The starting design is an antibody Fv modelled against a histidine phosphatase family protein. Its heavy chain (HC) supplies most of the interface, laying hydrophobic side chains against a largely helical surface and its neighbouring loops, while the light chain (LC) contributes through CDR-L1. All structures and binding effects described here are computed estimates that await testing in the laboratory.

Target sequence: MTRPAARLTLISHAMTDAMSAGRFPRDEPLSDIGRRQASPLDTDARALAGPELRTRQTAELLDLRACIEPGLADLDCGGWRGRALHDLPPTELETWLTDPGQAPHGGESIVGLVERVARWLAQAGDGGRTVAVTHPAVIRAAILVALDAPPESFWRIDVAPVSHTVLHRRGGGWTLRL

Starting design: VH: QVQLVQSGAEVKKPGSSVKVSCKASGGSIRFLYLSWVRQAPGQGLEWMGWILPFIGDTNYAQKFQGRVIITADESSNTAYMELNSLKSEDTAVYYCAKEADDLLRLLYPLSPFILDIWGQGTMVTVSS VL: DIVLTQTPLSLPVSLGDQASISCRSSQSLTGDDEISRFHWYLQKPGQSPKLLIYKVSDRASGVPDRFSGSGSGTDFTLKISRVEAEDLGVYFCSQGNEDDTTTFGAGTKLELK

Predicted complex (target, then binder):
């Protein structure tokens, strides 16, 4: 059985004030800067967006009529919502950075995120082109899945606001296109 | 609060190498972006490079690429800067300095580099 | 390849004077995120450099409010409203660009007349 070729473009949401302040998100809107970062795309691709306000607003600025895709929701950061990185207990922060199976915030572990994104990718793409507005954490996870990389490599992937990450399906898996 | 303490002054001959140490206390070096900056006598500051031991990442200024090696030993909480093929113009005070502590760069890669805590400096003299 | 040009290189003052130091960048320091990656450091005689002002205008911890930073794009200014003896030393402007590199200006020596 051969699945049809597919192209998936993952777009990271534009900036929020939480990002500038080093805070975990709280479903805040895009900042004034963020609203200037996105320009309309001229595309006929199928459009998806994560459920958060920041991804929905980014999709609107890109002139995408996006369907909401719960599988593209951000990592659930639990009790860390709205908290600044520097206000976290140092031992919890070190655990999060070094043990991707742990969720010291009480939400979703990095391993849990990678598994959710793997399931989404396995079912994604009915052929043709898809553009999906999502989050840096989801894009990091998608790259790990495509490369069959260990979850510790999560921190080796930088995702800039409004950046594009292209995945191509050839046969049974996804290939990262740079 | 993190503190950075450097190794003592060194006198070296041209063509040799020097390895300066920078020991951190009050926090783990593993999660610090640690930079090295030098200052020749009566001159300004030159950034040489940084290390993030957490992922083993380094970045070197183009001027020093190929001559400088920045490393870290997490067990001793110490970073090192090794400068090879020394010349008399390498005579300088060498500083280690850390970037701001909030690991903002891991969440947001376009954050500014800011050097907020500096070591005391290590004088390296290169003379025949 | 960003070059920072400080003026003046030497600034003689009397205590109590207002002092003003300029720094010009060869390229705009405003990134795509509209953050200006521009900072000031002070090196007092015989000491390590110390962060003074970051992101153009934000004072580092313990820096008195007689220090103020301003500017945008390519032109930046540090002002000291009333110079005190502890303010003497060399002031360096700095940029930390998107490529995670840093450059410094040549320095401005604030010294007594």
């Amino acid at each position: 059985m051969t699945r049809p070729a597919a192209r998936l473009t993952l777009i990271s949401h534009a900036m929020t004030d939480a990002m500038s302040a080093g805070r975990f998100p709280r479903d805040e809107p895009l900042s004034d800067i963020g609203r200037r970062q996105a320009s309309p795309l001229d595309t006929d691709a199928r459009a998806l967006a994560g459920p958060e306000l920041r991804t929905r607003q980014t999709a609107e600025l890109l002139d995408l009529r996006a369907c909401i895709e719960p599988g593209l929701a951000d990592l659930d950061c639990g009790g860390w919502r709205g908290r600044a990185l520097h206000d976290l207990p140092p031992t919890e922060l070190e655990t999060w950075l070094t043990d991707p199976g742990q969720a010291p915030h009480g939400g979703e572990s990095i391993v849990g995120l990678v598994e959710r994104v793997a399931r989404w990718l396995a079912q994604a793409g009915d052929g043709g082109r898809t553009v999906a507005v999502t989050h840096p954490a989801v894009i990091r996870a998608a790259i790990l899945v495509a490369l069959d990389a260990p979850p510790e490599s999560f921190w080796r992937i930088d995702v800039a606001p409004v950046s594009h990450t292209v995945l191509h399906r050839r046969g049974g898996g996804w290939t990262l296109r740079l | 609060q993190v503190q950075l303490v450097q190794s003592g002054a060194e006198v070296k001959k041209p063509g040799s190498s020097v390895k300066v140490s920078c020991k951190a206390s009050g926090g783990s070096i593993r999660f610090l972006y640690l930079s090295w900056v030098r200052q020749a006598p009566g001159q300004g500051l030159e950034w040489m490079g940084w290390i993030l031991p957490f992922i083993g990442d380094t970045n070197y200024a183009q001027k020093f690429q190929g001559r400088v090696i920045i490393t870290a030993d997490e067990s001793s909480n110490t970073a090192y800067m090794e400068l090879n093929s020394l010349k008399s113009e390498d005579t300088a005070v060498y500083y280690c300095a850390k970037e701001a502590d909030d690991l903002l760069r891991l969440l947001y890669p376009l954050s500014p580099f800011i050097l907020d805590i500096w070591g005391q400096g290590t004088m390296v003299t290169v003379s025949s | 390849d960003i070059v920072l040009t400080q003026t003046p290189l030497s600034l003689p003052v009397s205590l109590g004077d207002q002092a003003s130091i300029s720094c010009r960048s060869s390229q705009s320091l405003t990134g795509d995120d509209e953050i200006s990656r521009f900072h000031w450091y002070l090196q007092k005689p015989g000491q390590s450099p110390k962060l003074l002002i970051y992101k153009v205008s934000d004072r580092a911890s313990g820096v008195p409010d007689r220090f103020s930073g301003s500017g945008s794009g390519t032109d930046f200014t540090l002002k000291i409203s009333r110079v005190e003896a502890e303010d003497l030393g060399v002031y360096f402007c700095s940029q930390g660009n998107e490529d995670d590199t840093t450059t410094f200006g040549a320095g401005t020596k604030l010294e007594l007349k």

Numbering is sequential along each chain, and residues without an HC or LC prefix belong to the target. In CDR-H1 and CDR-H2, HC Phe31 and HC Phe54 flank Leu97, and HC Ile55 meets Arg156. CDR-H3 stretches across the site, with HC Leu107 against Leu85 and Trp96, HC Tyr108 against Met19 and HC Pro109 against Asp158. LC Glu34 forms a salt bridge with Arg36.

The first trial combines HC R30L and HC L107I, whose predicted effect is to leave binding about as it is. HC residue 30, in CDR-H1, only grazes Thr98 in either form. HC Ile107 keeps Leu85 but loses Trp96, while HC Asp57 gains a salt bridge to Arg156, so the changes may offset each other. The starting design remains the running best.

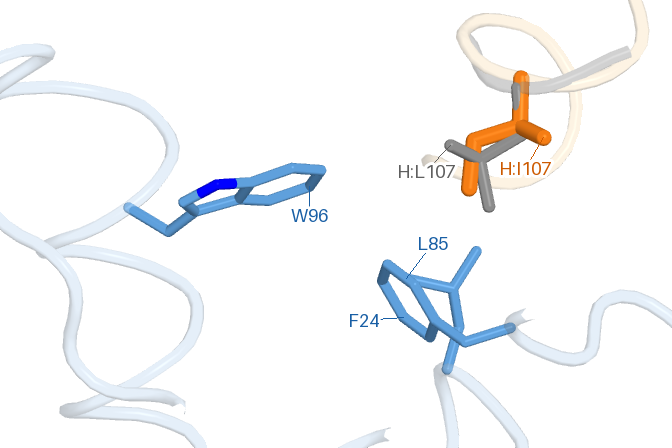
HC L107I beside Phe24, Leu85 and Trp96, with the old side chain in gray, the new one in orange and target residues in blue. Dashes in these pictures mark polar contacts in a single prediction; the text follows the consensus of the predictions, so the two can differ.

The binder is next changed by HC F54I and HC L106I, and predicted binding is impaired. HC Ile54 gives up the aromatic contact with Trp155 and lies against Glu94, Leu97 and Thr98. HC Ile106 packs against Leu97 and Trp155, but its backbone no longer hydrogen bonds to Arg140, and HC Ile55 loses its backbone bond to Arg156. The new packing may not repay these polar losses, and neither mutation is kept.

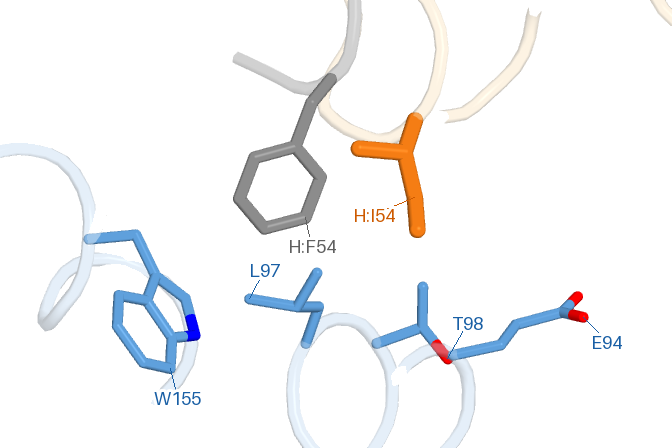
HC F54I with Glu94, Leu97, Thr98 and Trp155.

When HC L104V and LC T101R are introduced, predicted affinity rises. The smaller HC Val104 still sits against Gly22, and LC residue 101, in CDR-L3, has no lasting target contact before or after. The benefit may be indirect, since HC Leu107 now reaches Phe24 and HC Tyr108 reaches Pro161. Both mutations enter the running best.

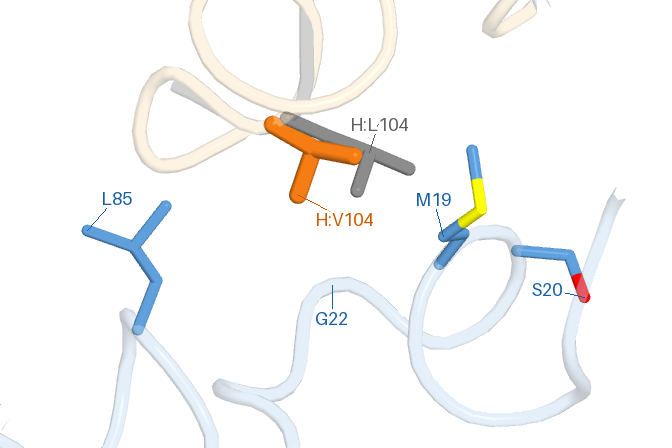
HC L104V with Met19, Ser20, Gly22 and Leu85.

The combination of HC L107I, HC P109A and HC P112E is a predicted winner by a large margin. HC Ile107 trades Phe24 for Trp96 and Trp155, retains Leu85 and hydrogen bonds through its backbone to Arg140. HC Ala109 adds Val159 to the existing Asp158 contact, while HC residue 112 stays clear of the target. HC Tyr108 also bonds to the Arg23 backbone, and HC Leu110 gains Met15 and Met19. Removing two prolines may let CDR-H3 settle differently, which could explain why HC L107I brought no evident gain earlier. All three are carried forward.

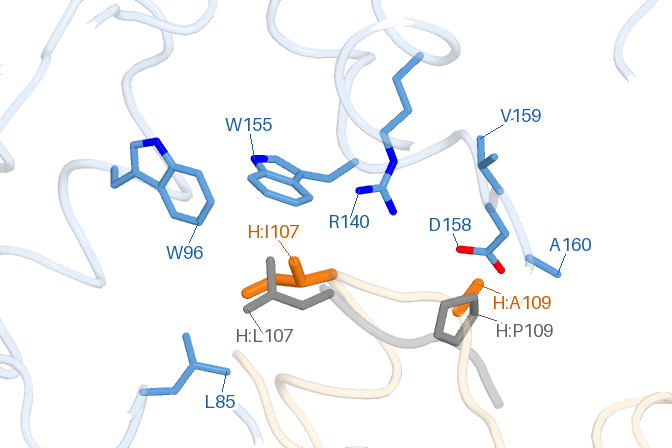
HC L107I and HC P109A with Leu85, Trp96, Arg140, Trp155, Asp158, Val159 and Ala160.

For the variant with HC I55W, HC V104S and HC Y108L, the modelled interface binds worse. HC Trp55 reaches Trp155 but forfeits the backbone bond to Arg156, and both HC Phe54 and HC Leu106 lose Trp155, suggesting crowding. HC Leu108 leaves Met19 for Gly22 and Leu85 and no longer bonds to Arg23. HC residue 104 is peripheral in either form. The running best stands.

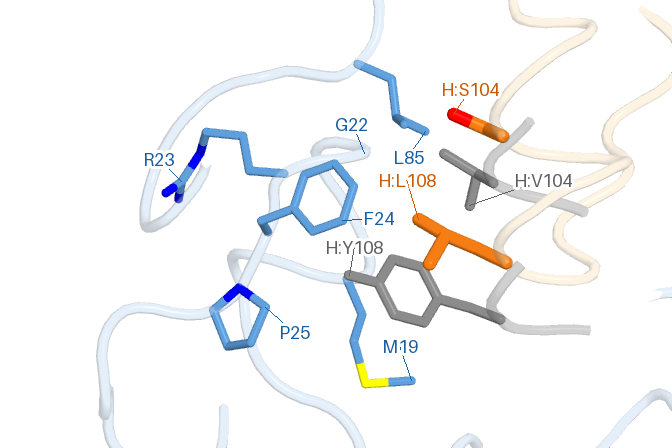
HC Y108L and HC V104S with Met19, Gly22, Arg23, Phe24, Pro25 and Leu85.

What HC A109N and LC E34L do to predicted binding is leave it much the same. HC Asn109 preserves the contacts with Asp158 and Val159, and LC Leu34 lies against Arg36 as the glutamate did. Both positions appear to allow a change in polarity, although neither mutation is adopted.

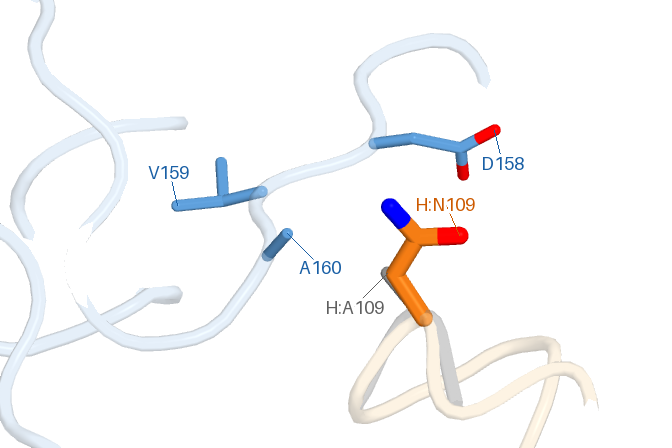
HC A109N with Asp158, Val159 and Ala160.

Changing the binder by HC I55T, LC D33E and LC T102I has no net predicted effect. Threonine, β-branched like isoleucine, maintains both the packing and the backbone bond at Arg156. LC Glu33 hydrogen bonds to Gln37, which the aspartate simply rested against, and LC residue 102 remains off the interface. LC Asp32 gains a salt bridge to Arg36, but some packing is lost elsewhere. The running best is unchanged.

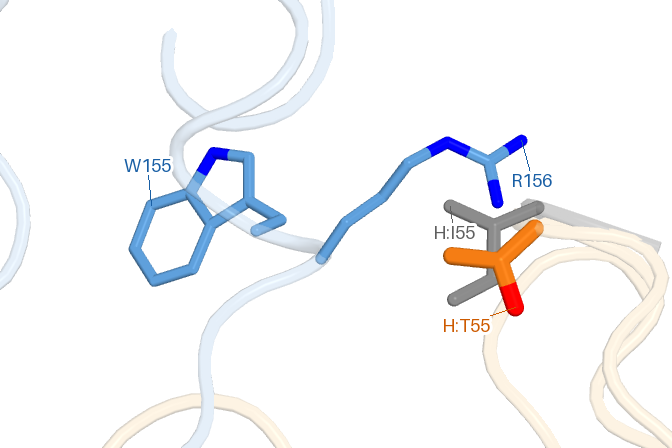
HC I55T with Trp155 and Arg156.

With HC F54S and HC I55S in place, predicted affinity falls sharply. Neither serine makes steady contact, so CDR-H2 gives up Leu97, Trp155 and Arg156 together. Small polar side chains probably cannot cover the surface that the hydrophobic pair buried, and the variant is discarded.

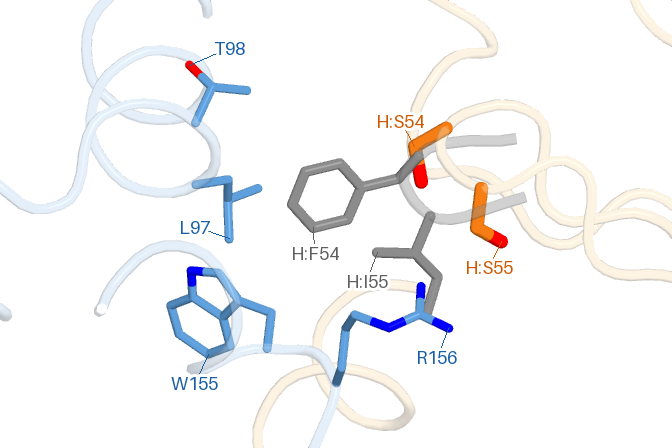
HC F54S and HC I55S with Leu97, Thr98, Trp155 and Arg156.

The set HC F31G, HC F54I and HC I55S is a predicted loser for binding and is also set aside. Here HC Ile54 holds Leu97 and Trp155, and HC Ser55 retains the Arg156 contacts, suggesting that serine can stay engaged when its neighbour is hydrophobic. Glycine, however, has no side chain to replace the ring of HC Phe31 against Glu94 and Leu97, which may account for part of the decline.

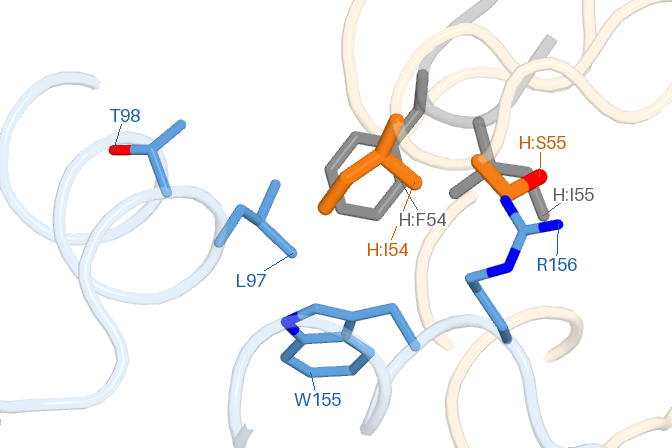
HC F54I and HC I55S with Leu97, Thr98, Trp155 and Arg156.

For the HC I107L and LC D100E variant, binding is computed to be worse. Leucine keeps the isoleucine's contacts and adds Phe24, so its own contacts do not explain the result. LC Glu100, unlike the shorter aspartate, brings a negative charge close to Asp158, and HC Ala109 loses Val159. Repulsion is a plausible contributor, and both mutations are dropped.

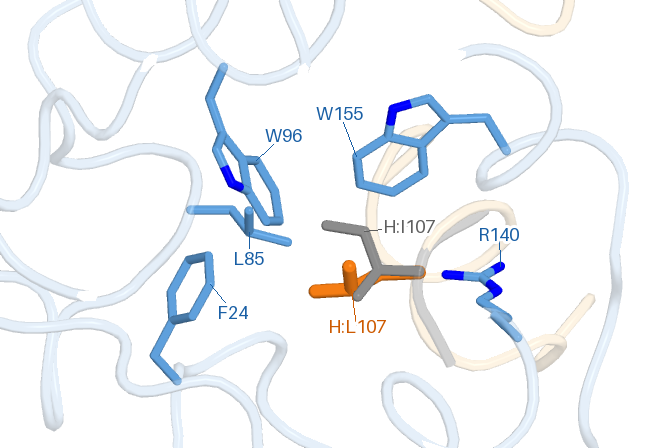
HC I107L with Phe24, Leu85, Trp96, Arg140 and Trp155.

Pairing HC I107L with HC A109G weakens predicted binding. The leucine again keeps its contacts, but HC Gly109 loses Val159 and only brushes Asp158. Removing the methyl group may cost packing and loosen the loop, although leucine, common to this trial and the previous one, could also be responsible. The running best is retained.

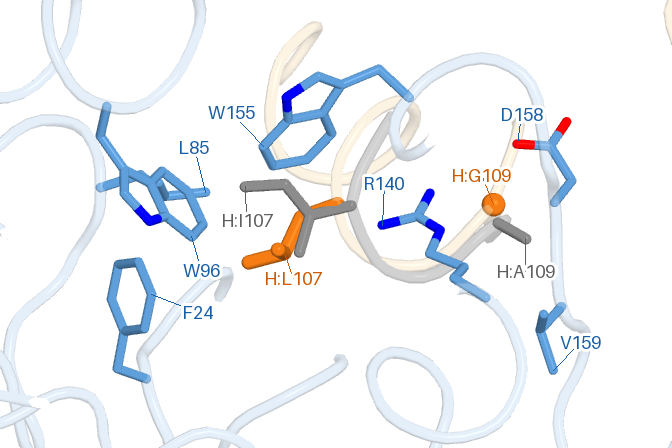
HC I107L and HC A109G with Phe24, Leu85, Trp96, Arg140, Trp155, Asp158 and Val159.

The binder then receives HC L103E and HC A109N, and a large predicted impairment follows. HC Glu103 places a carboxylate against Leu85, where leucine offered a hydrophobic partner, and HC Asn109 keeps Asp158 but loses Val159. Since asparagine was tolerated earlier, the cost of shielding the new charge from water is the likelier cause. Neither mutation is kept.

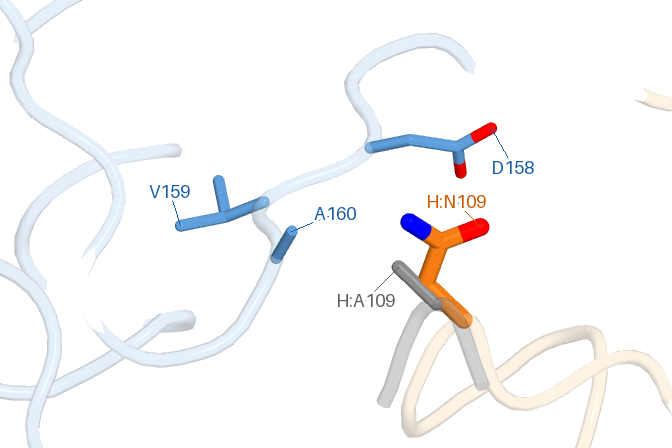
HC A109N with Asp158, Val159 and Ala160.

When HC F31L and HC L110M are put into the binder, expected affinity falls. HC Leu31 holds Leu97 but not Glu94, and HC Met110 holds Met15 and Met19 but not Pro161. Both remain hydrophobic, which suggests that shape matters at one or both sites. The running best stays.

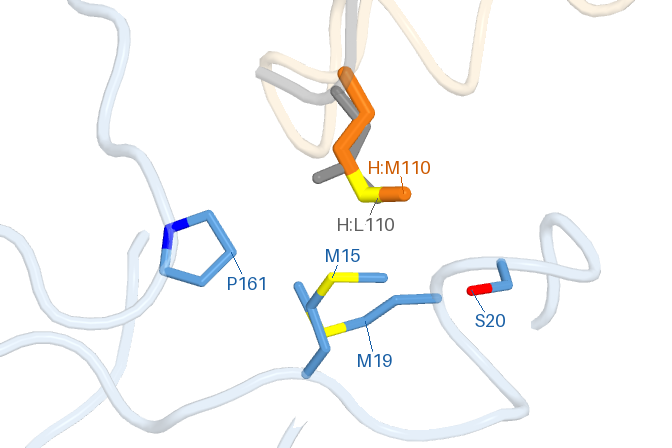
HC L110M with Met15, Met19, Ser20 and Pro161.

Together, HC L110I and LC E98D are a predicted winner for binding. HC Ile110 preserves the contacts with Met15, Met19 and Pro161, while LC residue 98, in CDR-L3, has no steady partner in either form. Nearby, HC Ala109 gains Ala160 and HC Leu106 gains Leu97, so the pair may seat CDR-H3 more closely. Both join the running best.

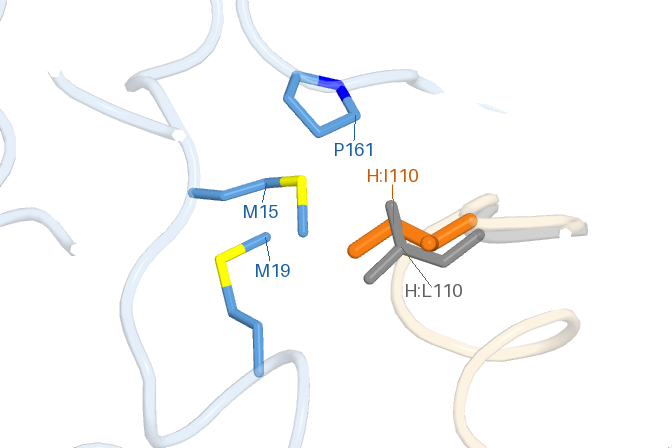
HC L110I with Met15, Met19 and Pro161.

For the variant carrying HC R30K and HC Y108R, the modelled interface binds far worse. HC Lys30 loses the salt bridge that the arginine by now makes with Glu94. HC Arg108 still bonds to the Arg23 backbone but no longer packs against Met19, and the bond from HC Leu106 to Arg140 disappears. A charged side chain may be a poor substitute for an aromatic ring beside methionine. The variant is rejected.

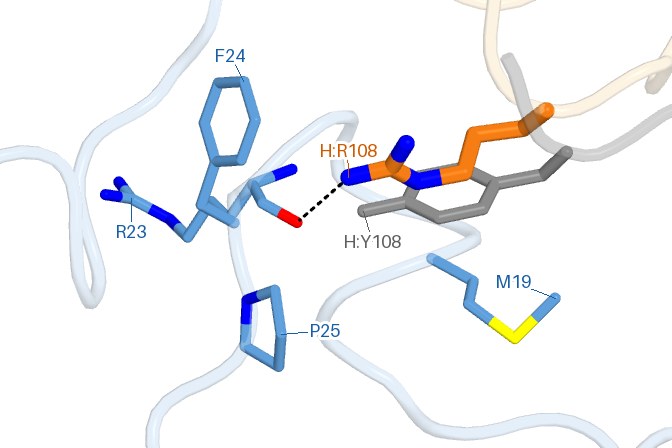
HC Y108R with Met19, Arg23, Phe24 and Pro25.

The predicted effect of HC R30H and LC E34H is to leave binding about the same, and the running best holds. HC His30 loses the salt bridge to Glu94. LC His34 stays against Arg36, exchanging a salt bridge for a hydrogen bond to its backbone. These charge pairs seem dispensable, which points to HC Y108R as the likelier cause of the preceding decline.

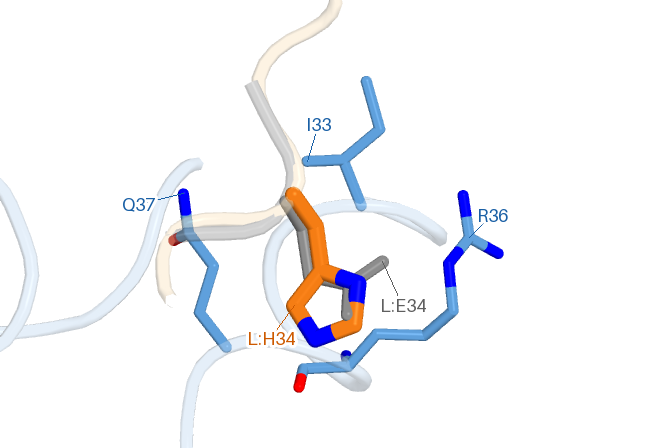
LC E34H with Ile33, Arg36 and Gln37.

The best design overall carries HC L104V, L107I, P109A, L110I and P112E, with LC E98D and T101R. It is predicted to bind far better than the start, and its interface is modelled with confidence.

Final design: VH: QVQLVQSGAEVKKPGSSVKVSCKASGGSIRFLYLSWVRQAPGQGLEWMGWILPFIGDTNYAQKFQGRVIITADESSNTAYMELNSLKSEDTAVYYCAKEADDLVRLIYAISEFILDIWGQGTMVTVSS VL: DIVLTQTPLSLPVSLGDQASISCRSSQSLTGDDEISRFHWYLQKPGQSPKLLIYKVSDRASGVPDRFSGSGSGTDFTLKISRVEAEDLGVYFCSQGNDDDRTTFGAGTKLELK

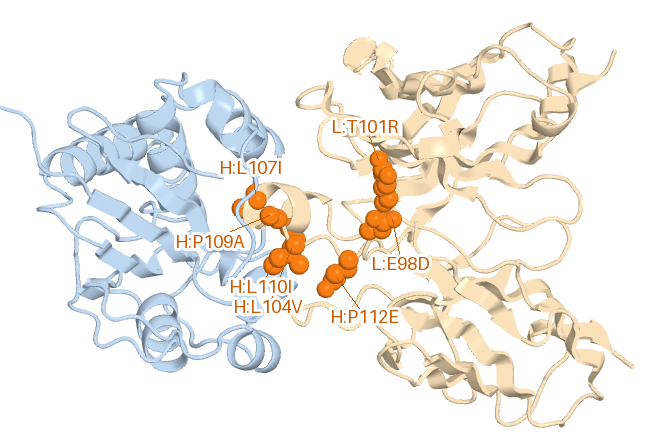
The final complex, with the target in pale blue, the binder in pale orange and side chains that differ from the start as orange spheres.

Although no mutation was tried alone, the predictions favor a closely fitted, hydrophobic CDR-H3: HC Leu103 against Leu85, HC Ile107 against Leu85, Trp96 and Trp155, HC Tyr108 against Met19, a compact HC Ala109 along Asp158 to Ala160, and HC Ile110 among Met15, Met19 and Pro161. They also favor phenylalanines at HC 31 and 54 around Leu97, isoleucine or threonine at HC 55, and intact backbone hydrogen bonds to Arg140 and Arg156. HC 30 and LC 33 and 34 appear permissive. The predictions count against charges at HC 103 or 108, extra negative charge near Asp158, a bulky tryptophan at HC 55, and side chains too small to cover the target at HC 31, 54 or 109.